Editing a nanobody against a DinB family protein

The target is a DinB family protein from Bacteroidota: MIFLQLSAQLNSLSQLLSKLTNEQYSNKIEHLANSSIGSHTRHIVELVKCLVDGYQKNEIDYINRSRNLSLETDKIQAQNALMQLDSSIRLADKQLRVIVEESVGNEKQEVFTTFYREIIYNTEHTIHHLALIRVALIEMKLDLVDANFGIANSTIKYKQGIQNE

The starting nanobody, numbered sequentially along its chain: EVQLLESGGGLVQPGGSLRLSCAASGFSFSSYVMSWVRQAPGKGPEWVSGISSSGFLTYYADSVKGRFTISRDNSKNTLYLQMNSLRAEDTAVYYCAKVAEFSYNPLDFDYRGQGTLVTVSS

Predicted starting complex, target first:
């Protein structure tokens, strides 16, 4: 239930990746400060993975997460990662801590959250990066996604209500 | 004990169809990503397709996209591969595999079956 929107967004990304070549996937996009669809995909994957890895420890550190740069250039590894993450997110809600590092003295601070709140955060973060990926597709003149790609469900429902009025 | 038992292979003419099945036991099938891998005579393994634990996400190697469909029935612990528009280059032993956790390499398996032979020939 809470996972349906995140799963749908991960699936939407995976379906897009199926339509791209590795060259298109790693192509640098001028309007995105020379970032690529691959780099935005890597950010999505790594944040969701950080949440899943932190679940067992009751502690999430989005700041010091591991990075796998091959995800930016190999769309098959990226698709496999999306599959693994979709299979890994369906866990029971519980209280977690998010670690924040103070710059002075390297002291750690923590903020309390819940797993379901972090699922909602990662859904929003994923939609954010899908909207940026849409900019990449426009620059490359690739008509591969519908108008709802990278759009939050609440915005889609609002637009549908306006059109039906 | 983990078992993956593939079936449904055989001899088929080019353009024909086959449906492969894989019966899984000894682990919580519904919890894991599953895949099909094939190995042609004299060649290394080639990843064919993968499916998420729920079946919601699927993906395919470019060589089979549009012709093959992966599916699963978690109530029967069974993985499927529908193969349509078969070509001679699809001739291989097809393996059902449980994809290794925490690996992004689609050829990294925890378990693989013994395989079923598919021969596409006139």
């Amino acid at each position: 239930m809470i996972f349906l929107q995140l799963s749908a967004q991960l699936n939407s990304l995976s379906q897009l990746l199926s339509k791209l070549t590795n060259e298109q996937y790693s192509n640098k996009i001028e309007h995105l400060a020379n970032s690529s669809i691959g780099s935005h995909t890597r950010h999505i994957v790594e944040l969701v993975k950080c949440l899943v890895d932190g679940y067992q420890k009751n502690e999430i550190d989005y700041i010091n997460r591991s990075r796998n740069l091959s995800l930016e250039t190999d769309k098959i590894q990226a698709q496999n990662a999306l599959m693994q993450l979709d299979s890994s997110i369906r866990l029971a809600d519980k209280q977690l801590r998010v670690i924040v590092e103070e710059s002075v003295g390297n002291e750690k601070q923590e903020v309390f959250t819940t797993f379901y709140r972090e699922i909602i955060y990662n859904t929003e973060h994923t939609i954010h990066h899908l909207a940026l990926i849409r900019v990449a597709l426009i620059e490359m003149k690739l008509d591969l996604v519908d108008a709802n790609f990278g759009i939050a469900n609440s915005t889609i429902k609002y637009k549908q209500g306006i059109q039906n009025e | 004990e983990v078992q993956l038992l593939e079936s449904g292979g055989g001899l088929v003419q080019p353009g024909g169809s086959l449906r492969l099945s894989c019966a899984a036991s000894g682990f919580s099938f519904s919890s894991y990503v599953m895949s099909w891998v094939r190995q042609a005579p004299g060649k290394g393994p080639e990843w064919v397709s993968g499916i998420s634990s729920s079946g919601f996400l699927t993906y395919y190697a470019d060589s089979v996209k549009g012709r093959f469909t992966i599916s699963r029935d978690n109530s029967k612990n069974t993985l499927y591969l529908q193969m349509n528009s078969l070509r001679a280059e699809d001739t291989a032993v097809y393996y059902c595999a449980k994809v290794a956790e925490f690996s992004y390499n689609p050829l990294d398996f925890d378990y693989r079956g013994q395989g079923t032979l598919v021969t596409v020939s006139s």

Every structure and outcome here is predicted by computation rather than measured.

Is any binding penalty predicted for N105T, which replaces a CDR3 asparagine that only grazes the target's Asn80? Yes, a penalty, so the starting design remains the reference, meaning the best design so far. Thr105 makes no lasting contact, while the binder's Trp47 leaves target Ile76 and its Ser52 and Leu57 leave target Met83. The branched threonine may alter the loop and shift how the nanobody sits.

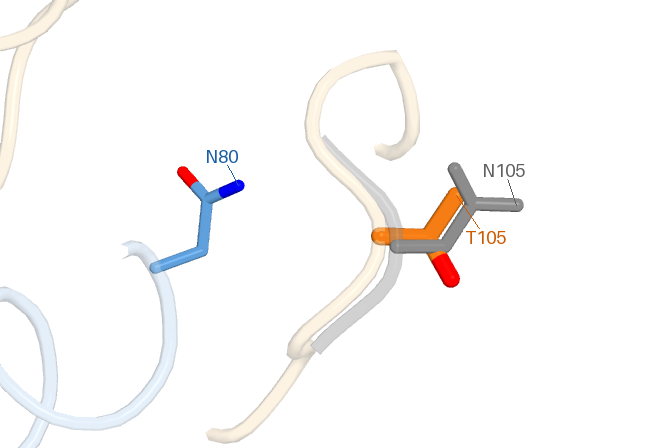
N105T beside target Asn80, with the old side chain in gray, the new one in orange and the target's residues in blue. Throughout, dashed lines are the polar contacts of just the one model drawn; the text counts only contacts that most of the models share.

Binder Val33 in CDR1 rests against target Met83 and Gln84, and Ile51 in CDR2 just brushes that methionine. Can V33I with I51V be regarded as beneficial? No, the pair is predicted to be very detrimental. The nanobody cannot be placed reliably on the target, so there are no new contacts to interpret, and neither edit can be blamed alone.

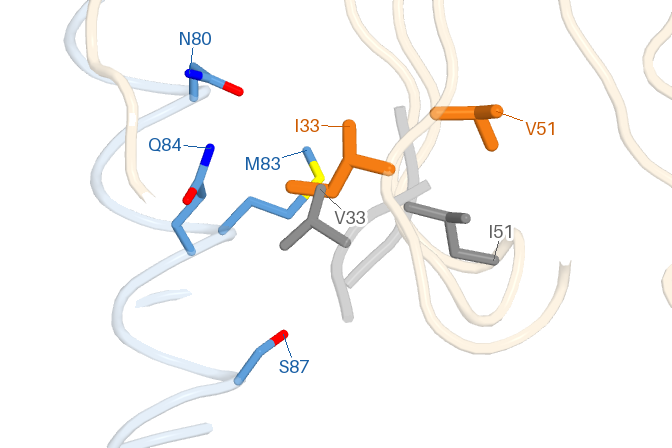
V33I and I51V, with target Asn80, Met83, Gln84 and Ser87.

Tyr104 in CDR3 lies against target Val45, Lys49, Leu71 and Ala81, with a backbone hydrogen bond to Asn80. Is binding preserved in the Y104Q design? No, predicted binding is greatly reduced, and no dependable arrangement of the complex emerges. A flexible, polar glutamine probably suits this largely nonpolar patch poorly.

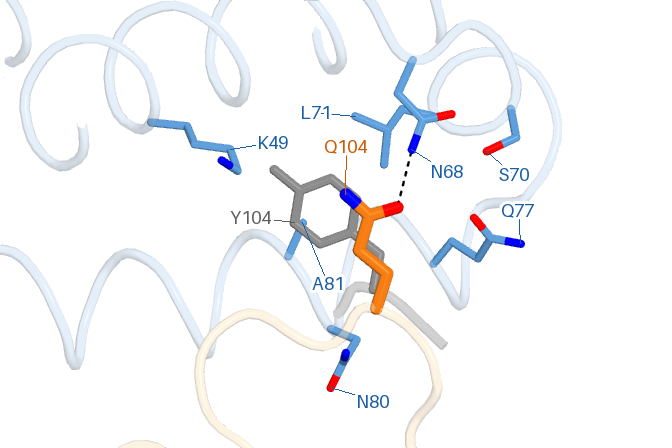
Y104Q among target residues including Lys49, Leu71, Asn80 and Ala81.

Would you expect V33N with Y104W to destabilise the complex, given that they replace the valine on target Met83 and Gln84 and the tyrosine on the patch around target Leu71? Yes, the modelled complex is strongly destabilised, and its geometry is uncertain. Asparagine brings polarity next to a methionine and tryptophan needs more room than tyrosine, so either or both could be responsible.

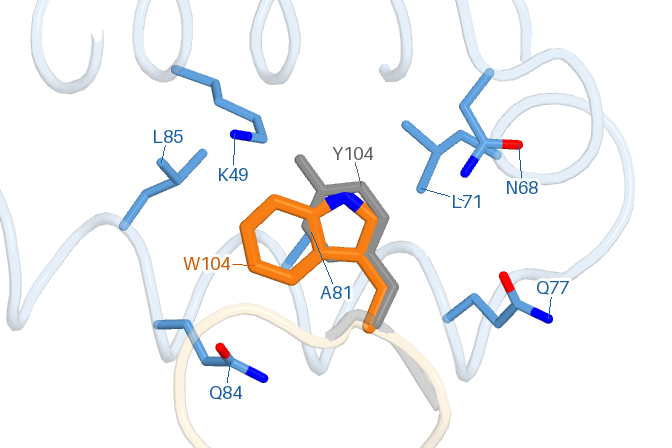
Y104W with nearby target residues, including Lys49, Leu71, Ala81 and Leu85.

Does V33L alone, again changing the residue against target Met83 and Gln84, lose or gain affinity relative to the reference? It loses predicted affinity, and the starting design stays in place. No trustworthy contacts are available for Leu33. Since leucine is hydrophobic too, the position may depend on valine's compact shape as well as its nonpolar character.

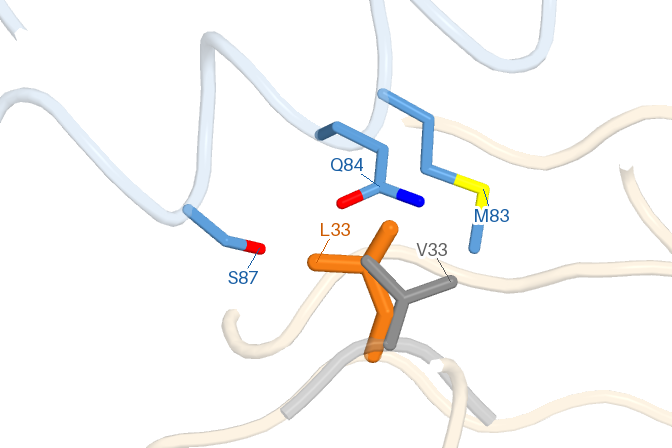
V33L with target Met83, Gln84 and Ser87.

True or false: F56I, which replaces a CDR2 phenylalanine lying against target Asn11, is predicted to bind less tightly than the reference? False; it is predicted to bind much more tightly, and this design becomes the reference. Ile56 touches target Ser7 as well as Asn11. The binder's Ser52 and Ser54 gain hydrogen bonds to target Asp86, while its Trp47 and Tyr59 let go of target Ile76 and Asn80, respectively. The smaller hydrophobic side chain may let CDR2 settle where its hydroxyls can reach the aspartate's carboxylate.

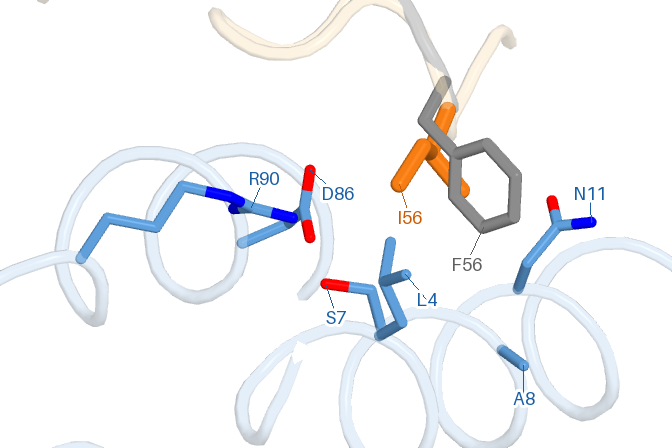
F56I with target residues including Ser7, Asn11 and Asp86.

Is there a binding penalty for adding S103F, at a CDR3 serine whose backbone hydrogen-bonds to target Gln84? Yes, a large one is predicted. The backbone of Phe103 bonds to target Asn80 instead. The earlier contacts with target Ile76 and Asn80 return, but packing against Ser14, Ser18 and Ser87 is lost. The bulky ring may tilt the nanobody while providing no packing of its own.

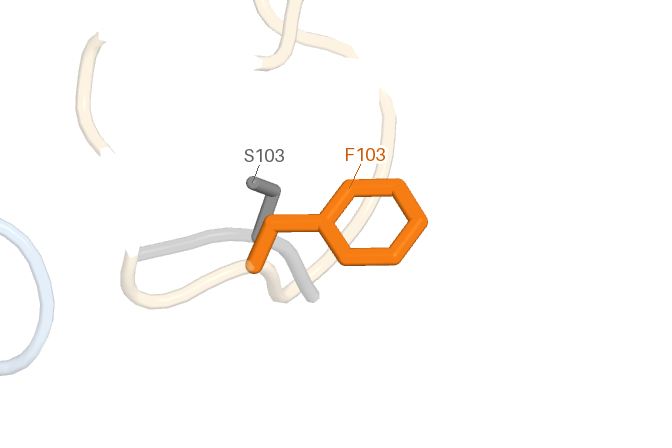
S103F, with no target residue close enough to be drawn.

In the reference, binder Tyr104 touches target Lys49, Leu71, Gln77, Ala81 and Gln84. Can Y104F be regarded as beneficial for engaging the target? No, it is computed to be highly detrimental. Phe104 keeps only Lys49 and Ala81, and packing on target Ser14, Ser18 and Met83 thins, although binder Ser54 gains a hydrogen bond to target Arg90. The hydroxyl may help a ring sit properly in these partly polar surroundings.

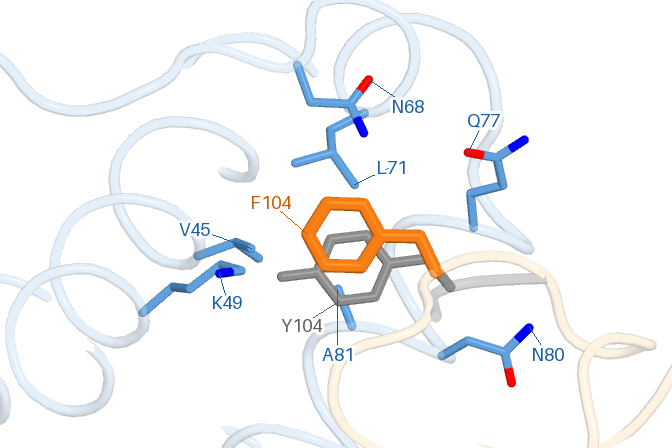
Y104F with target residues including Lys49, Leu71, Gln77 and Ala81.

Is binding preserved with I56N, which replaces the isoleucine against target Ser7 and Asn11? No, predicted binding falls sharply. Asn56 has no stable contact, binder Ser52 loses target Asp86, and binder Ser53 loses its backbone bond to target Ser87, while the contacts with target Ile76 and Asn80 reappear. Asparagine is also smaller than phenylalanine, so small size seems insufficient: seating CDR2 probably takes a compact nonpolar side chain.

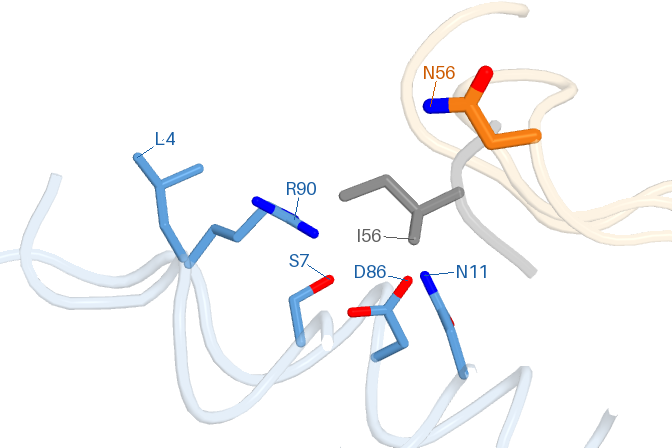
I56N with target Leu4, Ser7, Asn11, Asp86 and Arg90.

Would you expect E101K, at a CDR3 glutamate that hardly reaches target Gln84, to destabilise the complex? No, the complex is predicted to be stabilised, and E101K joins F56I in the reference. Lys101 likewise only skims Gln84, so the contacts do not explain the gain. Reversing the charge might improve longer-range electrostatics or the loop's conformation.

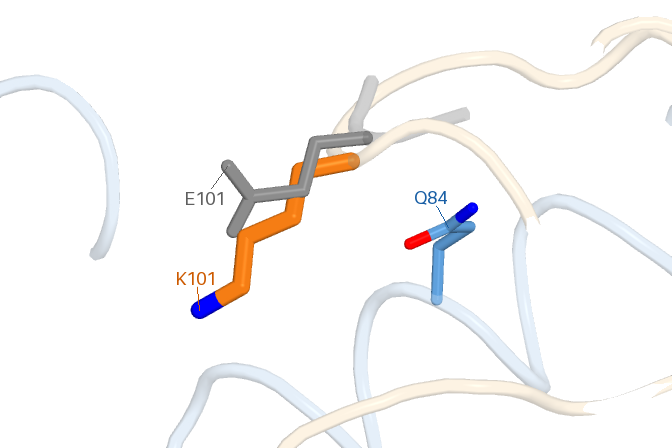
E101K beside target Gln84.

Binder Ser52 touches target Met83 and hydrogen-bonds to Asp86, while binder Tyr104 now meets target Val45, Lys49, Leu71, Ala81 and Gln84. Does S52H with Y104W lose or gain affinity? It loses a great deal of predicted affinity. His52 keeps the hydrogen bond but no longer nestles against Asp86, and Trp104 adds target Leu85 and a backbone bond to Asn80. Meanwhile binder Ser54 loses its side-chain bond to Asp86, and Ile56 leaves target Ser7. Extra CDR3 contact apparently fails to make up for a loosened CDR2, though the two edits' effects cannot be separated.

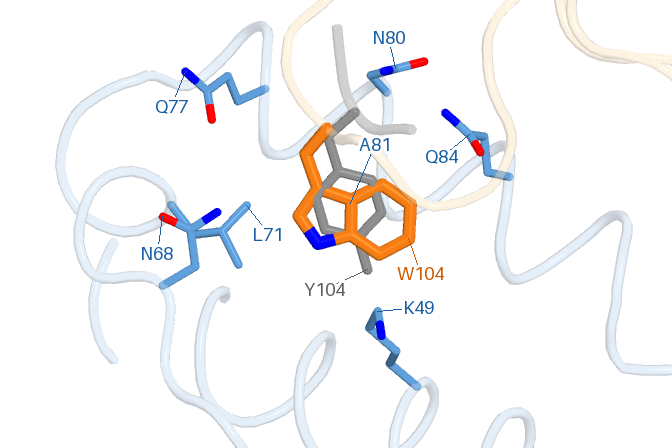
Y104W with target residues including Lys49, Leu71, Asn80 and Gln84.

True or false: Y104V, which takes the tyrosine off that same stretch of target Val45, Lys49, Leu71, Ala81 and Gln84, weakens predicted binding? False; predicted binding is roughly equal, and the reference keeps its tyrosine. Val104 touches just Gln77 and Ala81 on the target. A ring therefore seems dispensable, and a small nonpolar group may fit in its own way, but the contacts do not explain why valine fares better than phenylalanine did.

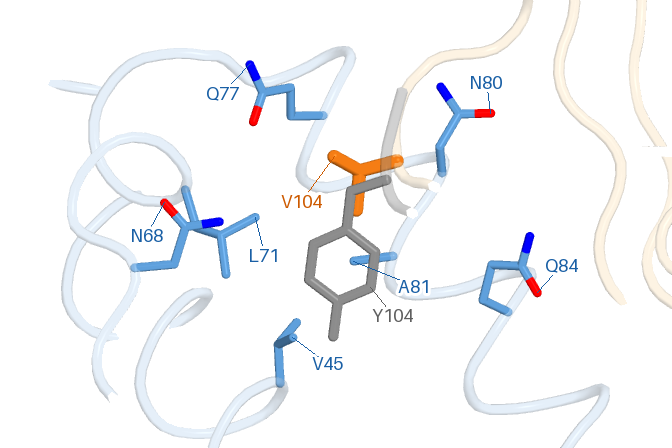
Y104V with target residues including Leu71, Gln77 and Ala81.

Is any penalty expected from S52N with Y104K, replacing the serine on target Met83 and Asp86 and the tyrosine on the patch that includes target Lys49? Yes, a heavy one is predicted, with no convincing placement of the nanobody. Lys104 could be repelled by Lys49, and Asn52 could crowd Asp86, but neither edit is tested alone.

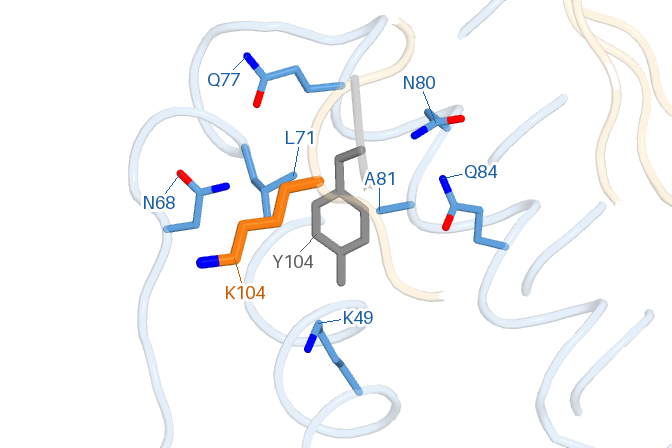
Y104K with target residues including Lys49, Leu71 and Ala81.

Can S52V by itself be regarded as beneficial, where the serine touches target Met83 and hydrogen-bonds to Asp86? No, it is predicted to be strongly detrimental, and the structure is too uncertain to read contacts from. Valine has no hydroxyl to offer the carboxylate, and its branched side chain may also be too wide for the space.

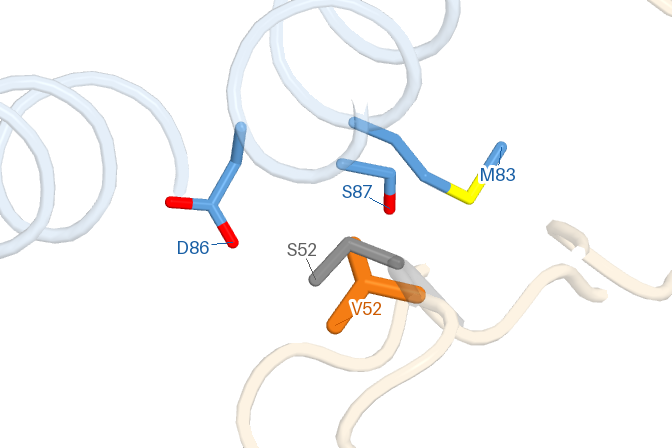
S52V with target Met83, Asp86 and Ser87.

Binder Ser53 sits against target Ser87, hydrogen-bonding through both side chain and backbone, and binder Phe102 makes a backbone bond to target Gln84. Is binding preserved with S53G and F102Y? Predicted binding is preserved and improved, and both edits enter the reference. Gly53 and Tyr102 retain the backbone bonds, and the serine's side-chain contacts disappear, so the contacts do not account for the gain. Glycine may ease the CDR2 turn, or tyrosine may suit an exposed position, but neither can be credited separately.

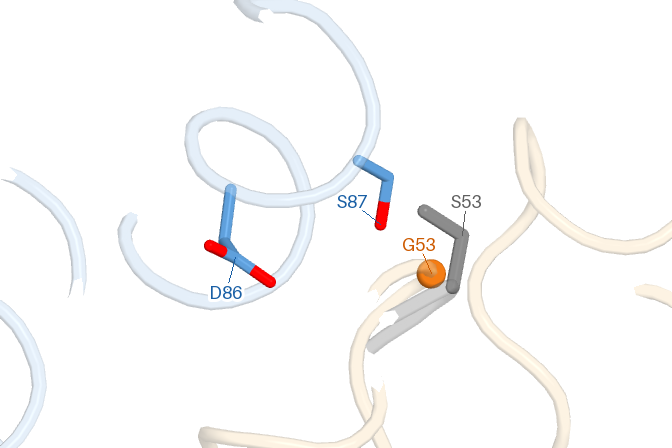
S53G with target Asp86 and Ser87.

The best design overall carries S53G, F56I, E101K and F102Y, and is predicted to bind far better than the start, with a confidently modelled interface. Its sequence is: EVQLLESGGGLVQPGGSLRLSCAASGFSFSSYVMSWVRQAPGKGPEWVSGISGSGILTYYADSVKGRFTISRDNSKNTLYLQMNSLRAEDTAVYYCAKVAKYSYNPLDFDYRGQGTLVTVSS

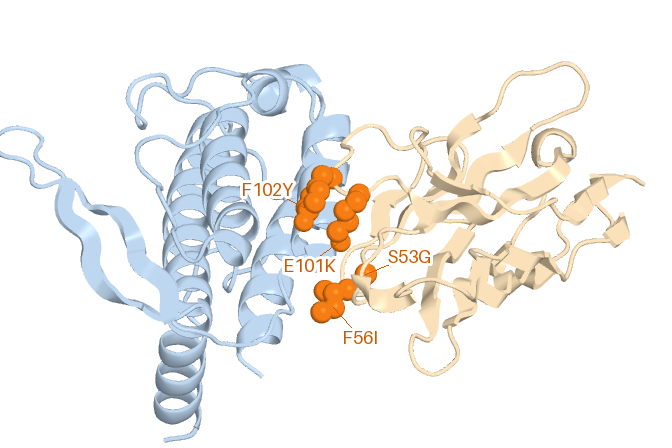
The whole final complex, with the target in pale blue, the binder in pale orange and the side chains that differ from the start as orange spheres.

What does this target want from a binder? The predictions favor a closely seated CDR2. That means a compact hydrophobic residue at 56 against target Ser7 and Asn11, small hydrogen-bond donors at 52 and 54 for target Asp86, and a backbone bond from 53 to target Ser87. The binder's Val33, Leu57 and Tyr59 supply the packing around target Met83.

In CDR3, they favor backbone hydrogen bonds from 100, 102 and 103 to target Gln84, lysine over glutamate at 101, and tyrosine or valine at 104 against target Ala81. Gly53 and Tyr102 are supported only as a pair. They disfavor larger side chains at 33, valine at 52, phenylalanine or asparagine at 56, phenylalanine at 103, glutamine or phenylalanine at 104, and threonine at 105. Contacts added elsewhere are not predicted to pay when CDR2 loosens in exchange.